# Editing an antibody Fv against a Dokdonia LytTr domain

A tryptophan on a target loop, just past a helix, is the landmark of this site, and the starting antibody surrounds it with its heavy-chain loops. The target is a LytTr DNA-binding domain-containing protein from Dokdonia, possibly just one domain of it. All structures and binding outcomes here are computed, not measured.

Target: MDHKVSDNSKKSIECLYGKIAFPLQKGFRFEDISDIQYIIANGSYSKVYFRNQKQLLVSKNLKFYELKLWDREFMRIHPSTLINFNYIKELDRSEGGSVIMQDGKQLPISRQKRLELEALIRENS

Starting Fv: VH: QVQLVQSGAEVVKPGASVKVSCKASGYIYNKLVIHWVRQAPGQGLEWIGSIYDFVDEKNYAQKFQGRATLTVDTSISTAYMELSRLRSDDTAVYYCTRPGKGEHELLAVWGKGTTVTVSS VL: DIVMTQTPLSLSVTPGQPASISCKSSQSLLESDGSTYLSWYLQKPGQSPQSLIYKVSNRVSGVPDRFSGSGSGTDFTLKISRVEAEDVGVYYCGQNSVDSSTFGSGTKVEIK

Here is the predicted structure of the unmutated complex.
Amino acid sequence: MDHKVSDNSKKSIECLYGKIAFPLQKGFRFEDISDIQYIIANGSYSKVYFRNQKQLLVSKNLKFYELKLWDREFMRIHPSTLINFNYIKELDRSEGGSVIMQDGKQLPISRQKRLELEALIRENS
Amino acid sequence: QVQLVQSGAEVVKPGASVKVSCKASGYIYNKLVIHWVRQAPGQGLEWIGSIYDFVDEKNYAQKFQGRATLTVDTSISTAYMELSRLRSDDTAVYYCTRPGKGEHELLAVWGKGTTVTVSS
Amino acid sequence: DIVMTQTPLSLSVTPGQPASISCKSSQSLLESDGSTYLSWYLQKPGQSPQSLIYKVSNRVSGVPDRFSGSGSGTDFTLKISRVEAEDVGVYYCGQNSVDSSTFGSGTKVEIK
């Protein structure tokens, strides 16, 4: 009944299932994990790329997010790169291999990680 | 259907070391994650440490820092807990356990335990 | 380190009667993501621990609905609405994370 806007908005902010908190200068931004395409190392920082071409620079390194998302459909495919399987568009085997993401970004992948990713894809197809 | 299979019982002397193994199957996305918990006779559960091999992270309870060593051999999907400089109060059942999918703060799967008896 | 205090240390319960176990933490278990990571475990005689409840009140799959968890902040309760013979064992609350874990001292539940 009290679908009145403010209470629903407040209650939605407090519900964090399926979300991850990203640190900001004055708090946290909560984003749906399903909206994350990939995360790229940027020194001691990480740059988060979302499905809507949004980006967020956060003061946590890539290892922090790899650990935080350990039980989700993410893989560290390169020392600098953590990807969400659900946003893979294609695997390109030329010149050592790369992963093409839904936004068109071409990301390097090590040979060992490519074989692991291919195996996971076969197990789930 | 994740399973944790632990090595058999050990009887060791004070001052020695023991190494307990835990073979895991059914990994979540090929990531090996193991926590170690012990239980002395008639006592409660005591956390020893954790190893998150895919990020090279090892954590130890302060009580065990310097005596416990957690390692993995990924080629055989096996985690190890080594405890050194054993004393009689280290006699306990040693469990390996791991979080469930989506519930990384819940120790969802438990091995059967390995009894370590420190006997003079 | 977080200290988890369970009371009582033991319970003798007539079959079919309710049981209640308290767990108090030395600091709030509410995380900045809005979740409270408090779990309950049962160790039946001669067995490994098994999980019952996660995030205060969520039953693990297969756990009967006579088990319920509640609480917030530092005060938590596990209730068994009607104790059955199969519920005998030691109950532990736990705060578990990647880099540290703490268990309560345990509450032994027996049938009268």
């Amino acid at each position: 009944m009290d679908h009145k806007v403010s209470d629903n908005s407040k209650k939605s902010i407090e519900c964090l299932y399926g979300k991850i908190a990203f640190p900001l200068q004055k708090g946290f931004r909560f984003e749906d994990i399903s909206d994350i395409q990939y995360i790229i190392a940027n020194g001691s920082y990480s740059k988060v790329y979302f499905r809507n071409q949004k980006q967020l620079l956060v003061s946590k390194n890539l290892k922090f997010y790899e650990l935080k998302l350990w039980d989700r459909e993410f893989m560290r495919i390169h020392p600098s790169t953590l990807i969400n399987f659900n946003y893979i568009k294609e695997l390109d085997r030329s010149e050592g291999g790369s992963v093409i993401m839904q936004d068109g970004k071409q990301l390097p992948i090590s040979r060992q990680k490519r074989l692991e990713l291919e195996a996971l894809i076969r197990e789930n197809s | 259907q994740v399973q944790l299979v632990q090595s058999g019982a050990e009887v060791v002397k004070p001052g020695a070391s023991v190494k307990v193994s835990c073979k895991a199957s059914g990994y979540i996305y090929n990531k090996l994650v193991i926590h170690w918990v012990r239980q002395a006779p008639g006592q409660g559960l005591e956390w020893i440490g954790s190893i998150y091999d895919f990020v090279d992270e090892k954590n130890y309870a302060q009580k065990f820092q310097g005596r416990a060593t957690l390692t993995v051999d990924t080629s055989i999907s096996t985690a190890y807990m080594e405890l050194s400089r054993l004393r009689s109060d280290d006699t306990a059942v040693y469990y390996c356990t791991r979080p469930g999918k989506g519930e990384h703060e819940l120790l969802a799967v438990w091995g059967k335990g390995t009894t370590v008896t420190v006997s003079s | 380190d977080i200290v988890m205090t369970q009371t009582p240390l033991s319970l003798s319960v007539t079959p079919g009667q309710p049981a209640s176990i308290s767990c108090k933490s030395s600091q709030s278990l509410l995380e900045s993501d809005g979740s409270t990571y408090l779990s309950w475990y049962l160790q039946k005689p001669g067995q490994s621990p098994q999980s019952l409840i996660y995030k205060v009140s969520n039953r693990v799959s297969g756990v009967p609905d006579r088990f319920s968890g509640s609480g917030s902040g530092t005060d938590f309760t596990l209730k068994i609405s009607r104790v059955e013979a199969e519920d005998v064992g030691v109950y532990y609350c736990g705060q578990n994370s990647v880099d540290s874990s703490t268990f309560g001292s345990g509450t032994k539940v027996e049938i009268k």

HC and LC mark the antibody's heavy and light chains, and residues without either prefix belong to the target. Numbering is sequential along each chain. Each mutant is built on and compared with the current lead, initially the starting Fv.

## 1. HC Y52F, LC D33W

HC Tyr52 in CDR-H2 packs against Leu67, while LC Asp33 in CDR-L1 has no steady contact. Computed binding goes down sharply, and both edits are dropped. The mutant has no reliable pose, so the lost hydroxyl and the bulky new indole cannot be judged separately.

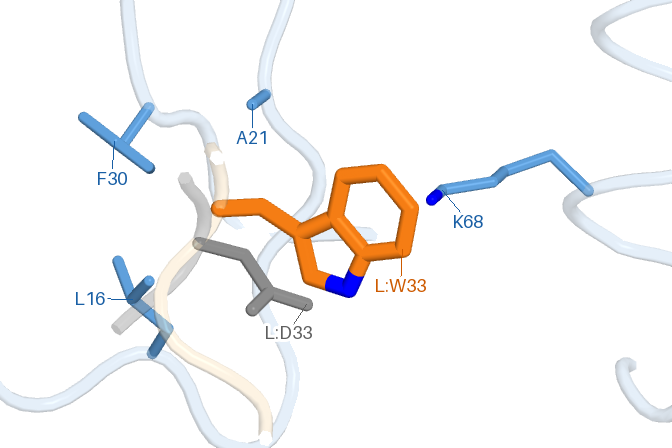
LC D33W laid onto the earlier pose near Leu16, Ala21, Phe30 and Lys68, with the old side chain gray, the new one orange and target residues blue. These views use one predicted model apiece and draw its polar contacts as dashes; the text follows the consensus of the predictions, so the two can differ.

## 2. HC N30G

HC Asn30 in CDR-H1 only grazes Leu120. Computed binding goes up, making this the current lead. The glycine also grazes Leu120, but the pose shifts and HC Tyr29 now packs against Asn124. Glycine's flexibility may let the neighbouring ring settle better.

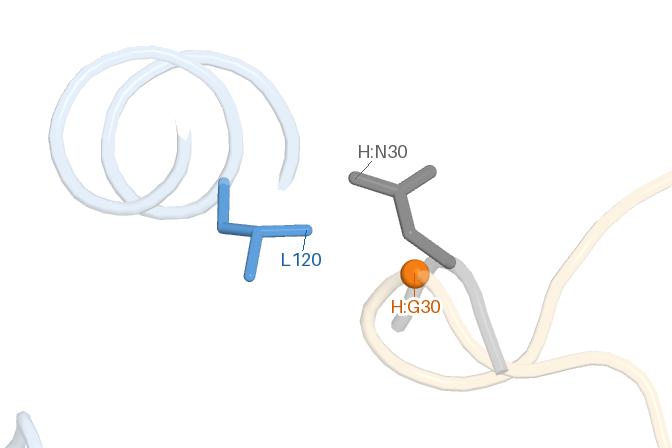
HC N30G beside Leu120.

## 3. LC S35N

LC Ser35 in CDR-L1 has no steady contact. Computed binding holds level, and the lead stands. The asparagine finds no partner either, and HC Tyr29 loses a hydrogen bond to Glu73 at no evident cost.

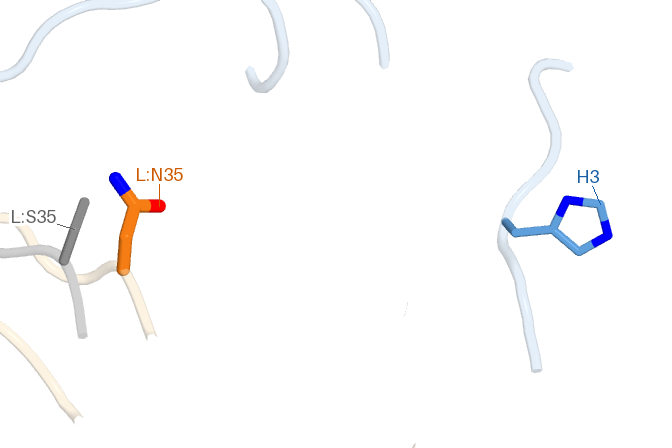
LC S35N with His3.

## 4. HC E57M

HC Glu57 in CDR-H2 forms a salt bridge with Lys63. With methionine there, computed binding is about the same, and the edit is not kept. The pose shifts and HC Met57 packs against Leu67, so hydrophobic contact may offset the lost charge pair.

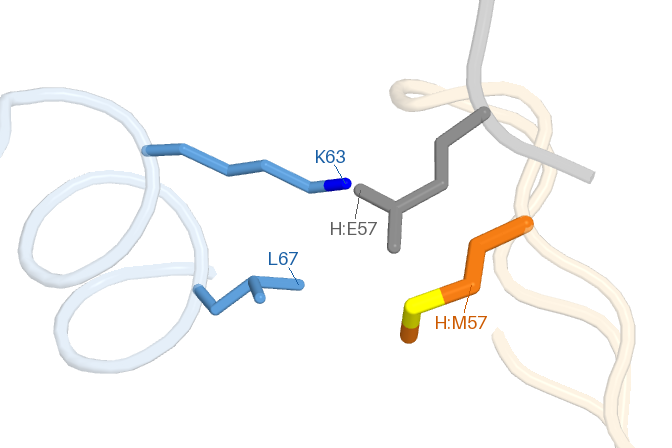
HC E57M with Lys63 and Leu67.

## 5. HC E103P, HC H104D, LC S32D

In CDR-H3, HC Glu103 brushes Asp71, and HC His104 packs against Lys68 and hydrogen-bonds to its backbone. LC Ser32 hydrogen-bonds to Lys60. Computed binding goes down, so the lead is unchanged.

HC Asp104 and LC Asp32 form salt bridges with Lys68 and Lys60 respectively, while the proline only skims Lys68, Asp71 and Arg72. HC Lys101 loses its packing on Asp71. Disturbing CDR-H3 may cost more than the two bridges return.

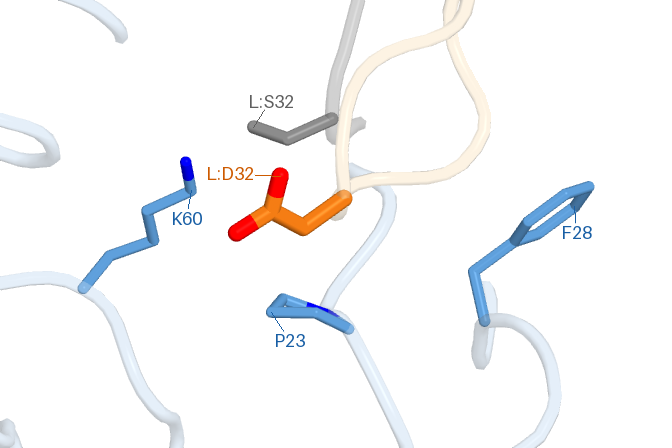
LC S32D near Pro23, Phe28 and Lys60.

## 6. LC E31D, LC S32E

LC Glu31 has no steady contact, and LC Ser32 hydrogen-bonds to Lys60. Computed binding goes up, and both edits enter the lead. LC Glu32 makes a salt bridge with Lys60, and LC Asp31 lightly touches Lys68. Acids plausibly suit these two lysines, though neither edit is tested alone.

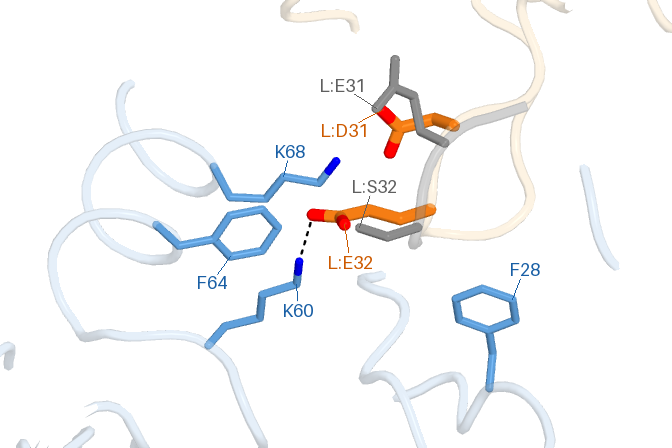
LC S32E and LC E31D with Phe28, Lys60, Phe64 and Lys68.

## 7. HC D53S, LC G34R, LC S35N

HC Asp53 in CDR-H2 and LC Ser35 have no steady contacts, and LC Gly34 just reaches Phe28. Up goes computed binding, and all three edits are carried forward.

LC Arg34 packs against Cys15, Ala21, Phe28 and Phe30, hydrogen-bonds to the Ile13 backbone, and pairs backbone to backbone with Cys15. LC Asn35 grazes Glu14 and Cys15, while HC Ser53 has no steady partner. Elsewhere, LC Asp31 bridges to Lys68, LC Glu32 packs against Phe64, and the HC Asp56 backbone bonds to Lys63.

Arginine's long chain and flat guanidinium suit an aromatic patch edged by backbone carbonyls. It is the likeliest contributor, since LC S35N alone was neutral earlier, but it is not isolated here.

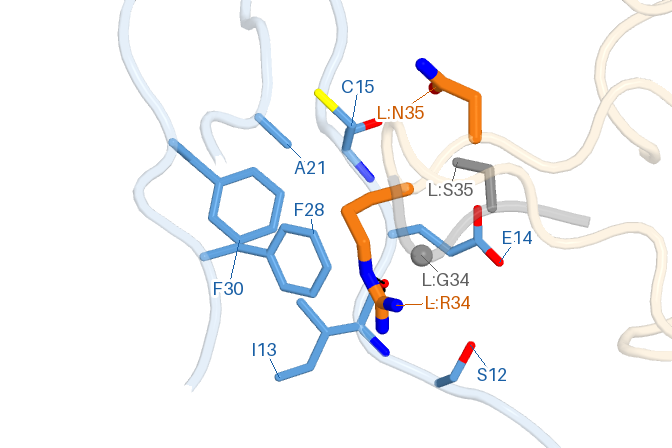
LC G34R and LC S35N with Ile13, Glu14, Cys15, Ala21, Phe28 and Phe30.

## 8. HC Y52H, HC G100E

HC Tyr52 rests against Leu67, and HC Gly100 in CDR-H3 has no steady contact. This pair sends computed binding down and is set aside. The histidine still packs against Leu67, and HC Glu100 grazes Asp71. A smaller, more polar ring may cover the leucine less well, or the two acids may repel.

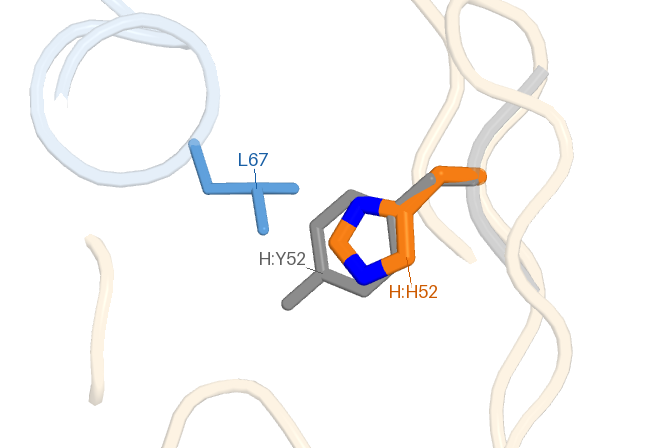
HC Y52H against Leu67.

## 9. LC D99L

LC Asp99 in CDR-L3 makes no steady contact. Computed binding goes down, and the aspartate stays. The leucine has no steady contact either, though LC Glu32 loses its packing on Phe64. The contacts do not clearly explain the decline.

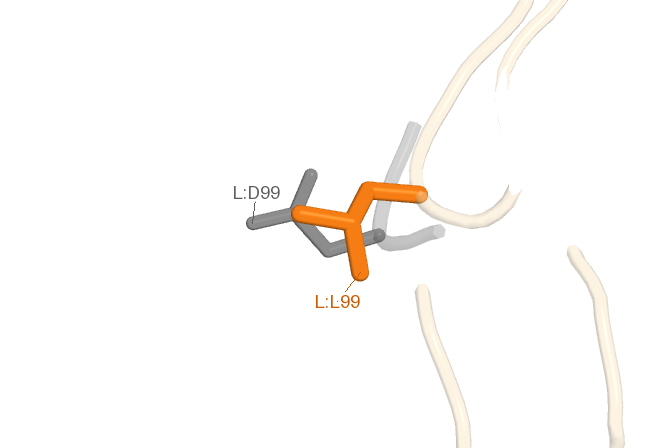
LC D99L, with no target residue close enough to draw.

## 10. LC D33L, LC R34Y

LC Asp33 now packs against Lys68 and forms a salt bridge with it. LC Arg34 covers Cys15, Ala21, Phe28 and Phe30 and bonds to the Ile13 and Cys15 backbones. Computed binding goes down steeply, and neither edit is kept.

In a shifted pose, LC Leu33 packs against Ala21, Pro23 and Phe28, and LC Tyr34 against Ser12 and Phe28. Lys68 loses its bridges to LC positions 31 and 33, and Lys63 loses contacts with HC Asp56 and HC Glu57. The new hydrophobic packing apparently cannot replace this polar network.

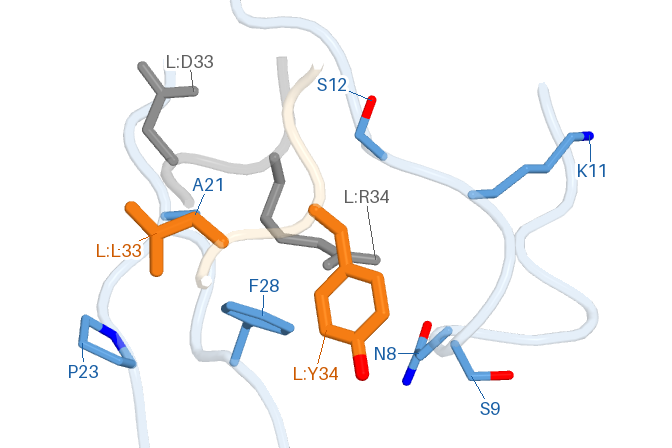
LC R34Y and LC D33L near Ser12, Ala21, Pro23 and Phe28.

## 11. HC E103Y, LC L30Y

HC Glu103 now packs against Tyr17 and hydrogen-bonds to the Gly18 backbone. LC Leu30 in CDR-L1 skims Ser12 and Glu14. With the two tyrosines, computed binding goes up, giving a new lead.

LC Tyr30 lies along Ser12, Ile13 and Glu14 and hydrogen-bonds to the Ile13 backbone. HC Tyr103 merely brushes Asp71, and LC Glu32 leaves Phe64. The contacts suggest that the LC tyrosine drives the gain, offering this loop both a broad ring and a polar group.

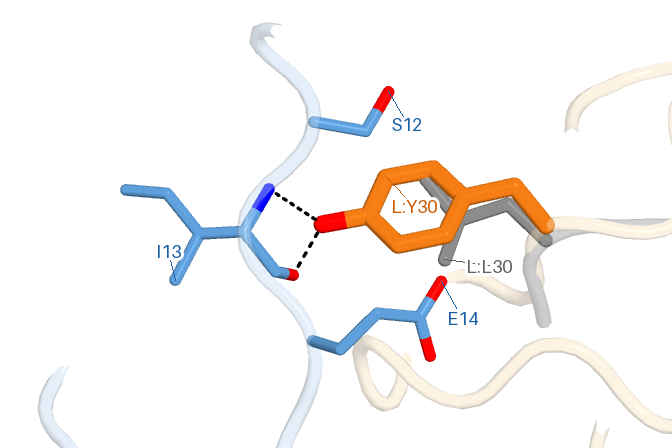
LC L30Y along Ser12, Ile13 and Glu14.

## 12. HC Y29H, HC R98M

HC Tyr29 packs against Asp71, Arg72, Glu73, Phe85 and Asn124 and hydrogen-bonds to Glu73. HC Arg98, at the base of CDR-H3, has no steady contact. Computed binding goes far down, leaving the lead in place.

HC His29 keeps only Arg72 and Glu73, and the methionine has no steady partner. LC Tyr30 loses Ser12 and its Ile13 bond, and HC Asp56 loses its Lys63 bond. Histidine may be too small for this pocket, though HC Arg98 could also be supporting the loop.

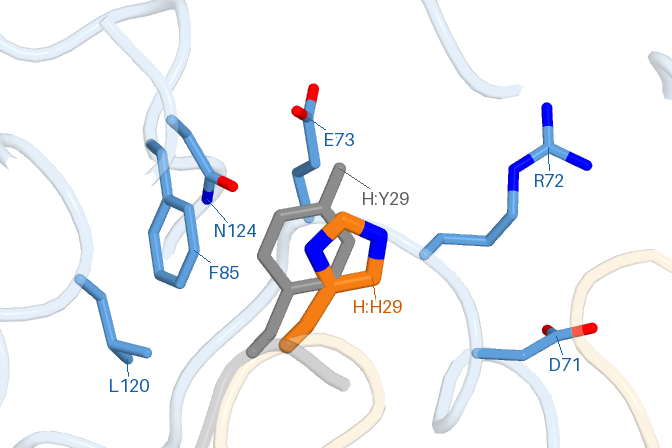
HC Y29H among Asp71, Arg72, Glu73, Phe85 and Asn124.

## 13. HC I28V, HC G30R, LC R34K

HC Ile28 packs against Trp70 and Asp71, and HC Gly30 grazes Leu120. LC Arg34 covers Ala21, Phe28 and Phe30 and pairs with the Cys15 backbone. Computed binding goes down by a wide margin, and the mutant is discarded.

The pose shifts. HC Arg30 packs against Leu120 and bridges to Glu123, and HC Val55 gains Leu67. However, HC Val28 loses Trp70, LC Lys34 keeps only Phe28, and the LC Tyr30 and HC Asp56 hydrogen bonds disappear. Positive charge alone seems unable to reproduce the fit of LC Arg34, although the HC edits may share the blame.

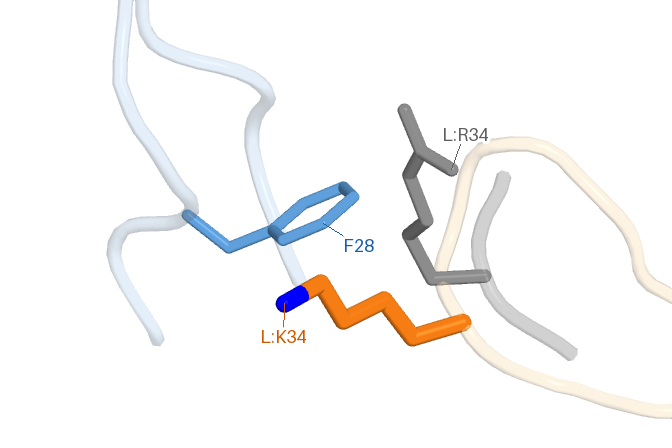
LC R34K beside Phe28, with the old binder laid onto the new pose.

## 14. HC D56W, HC G102N, LC R34V

The backbones of HC Asp56 and HC Gly102 hydrogen-bond to Lys63 and Asp71 respectively, and LC Arg34 holds Cys15, Ala21, Phe28 and Phe30. Computed binding goes down heavily, so the lead remains. No dependable pose emerges. Valine lacks arginine's reach, and either HC edit could distort a bonding backbone.

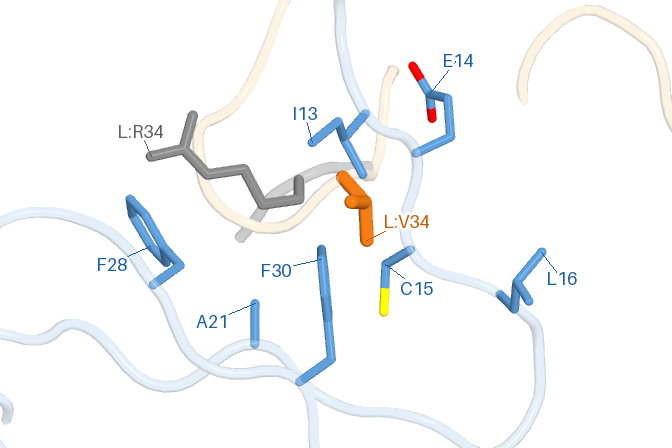
LC R34V laid onto the earlier pose near Cys15, Ala21, Phe28 and Phe30.

## 15. HC Y29E, HC Y103D, LC R34M

HC Tyr29 spans Asp71 to Glu73, Phe85 and Asn124, HC Tyr103 brushes Asp71, and LC Arg34 sits on its aromatic patch. Computed binding goes down sharply, and these edits are dropped. The pose is too uncertain to read. The new acids might be repelled by Asp71 and Glu73, and methionine lacks the guanidinium.

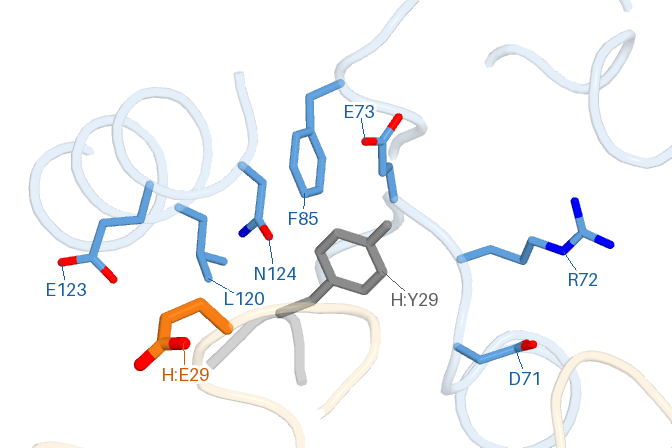
HC Y29E near Asp71, Arg72, Glu73, Phe85 and Asn124.

## The best design

Mutant 11 is the overall best, with a confidently modelled interface and predicted binding far above the start. It carries HC N30G, D53S and E103Y, and LC L30Y, E31D, S32E, G34R and S35N.

Final Fv: VH: QVQLVQSGAEVVKPGASVKVSCKASGYIYGKLVIHWVRQAPGQGLEWIGSIYSFVDEKNYAQKFQGRATLTVDTSISTAYMELSRLRSDDTAVYYCTRPGKGYHELLAVWGKGTTVTVSS VL: DIVMTQTPLSLSVTPGQPASISCKSSQSLYDEDRNTYLSWYLQKPGQSPQSLIYKVSNRVSGVPDRFSGSGSGTDFTLKISRVEAEDVGVYYCGQNSVDSSTFGSGTKVEIK

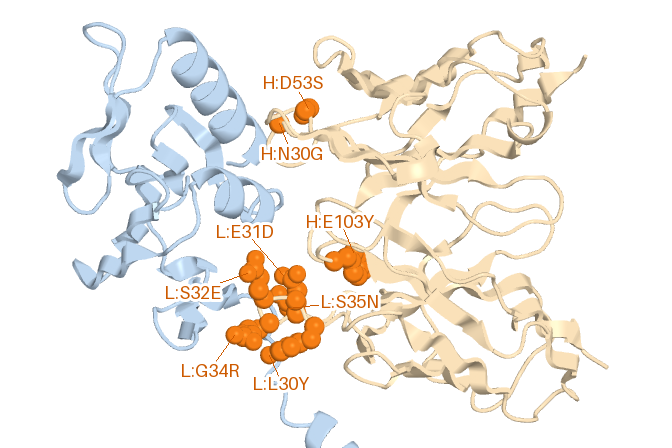
The final complex, target pale blue and binder pale orange, with side chains that differ from the start as orange spheres.

## What this target wants

The predictions favor keeping Trp70 enclosed by HC Ile28, Lys31, Val33, Phe54 and Pro99, with HC Tyr52 on neighbouring Leu67. They favor a large aromatic at HC 29, reaching from Asp71 to Phe85 and Asn124, with glycine beside it at HC 30. HC 57 tolerates either glutamate or methionine.

In CDR-L1, they favor tyrosine at LC 30 along Ser12 to Glu14, acids at LC 31 to 33 facing Lys60 and Lys68, and arginine at LC 34 over Ala21, Phe28 and Phe30.

They disfavor replacing HC Tyr29, HC Tyr52, LC Asp33 or LC Arg34, although each was only changed alongside other edits. Leucine at LC 99 lowers computed binding on its own, despite lacking target contact. Extra salt bridges do not rescue predicted binding when established packing and backbone bonds are lost.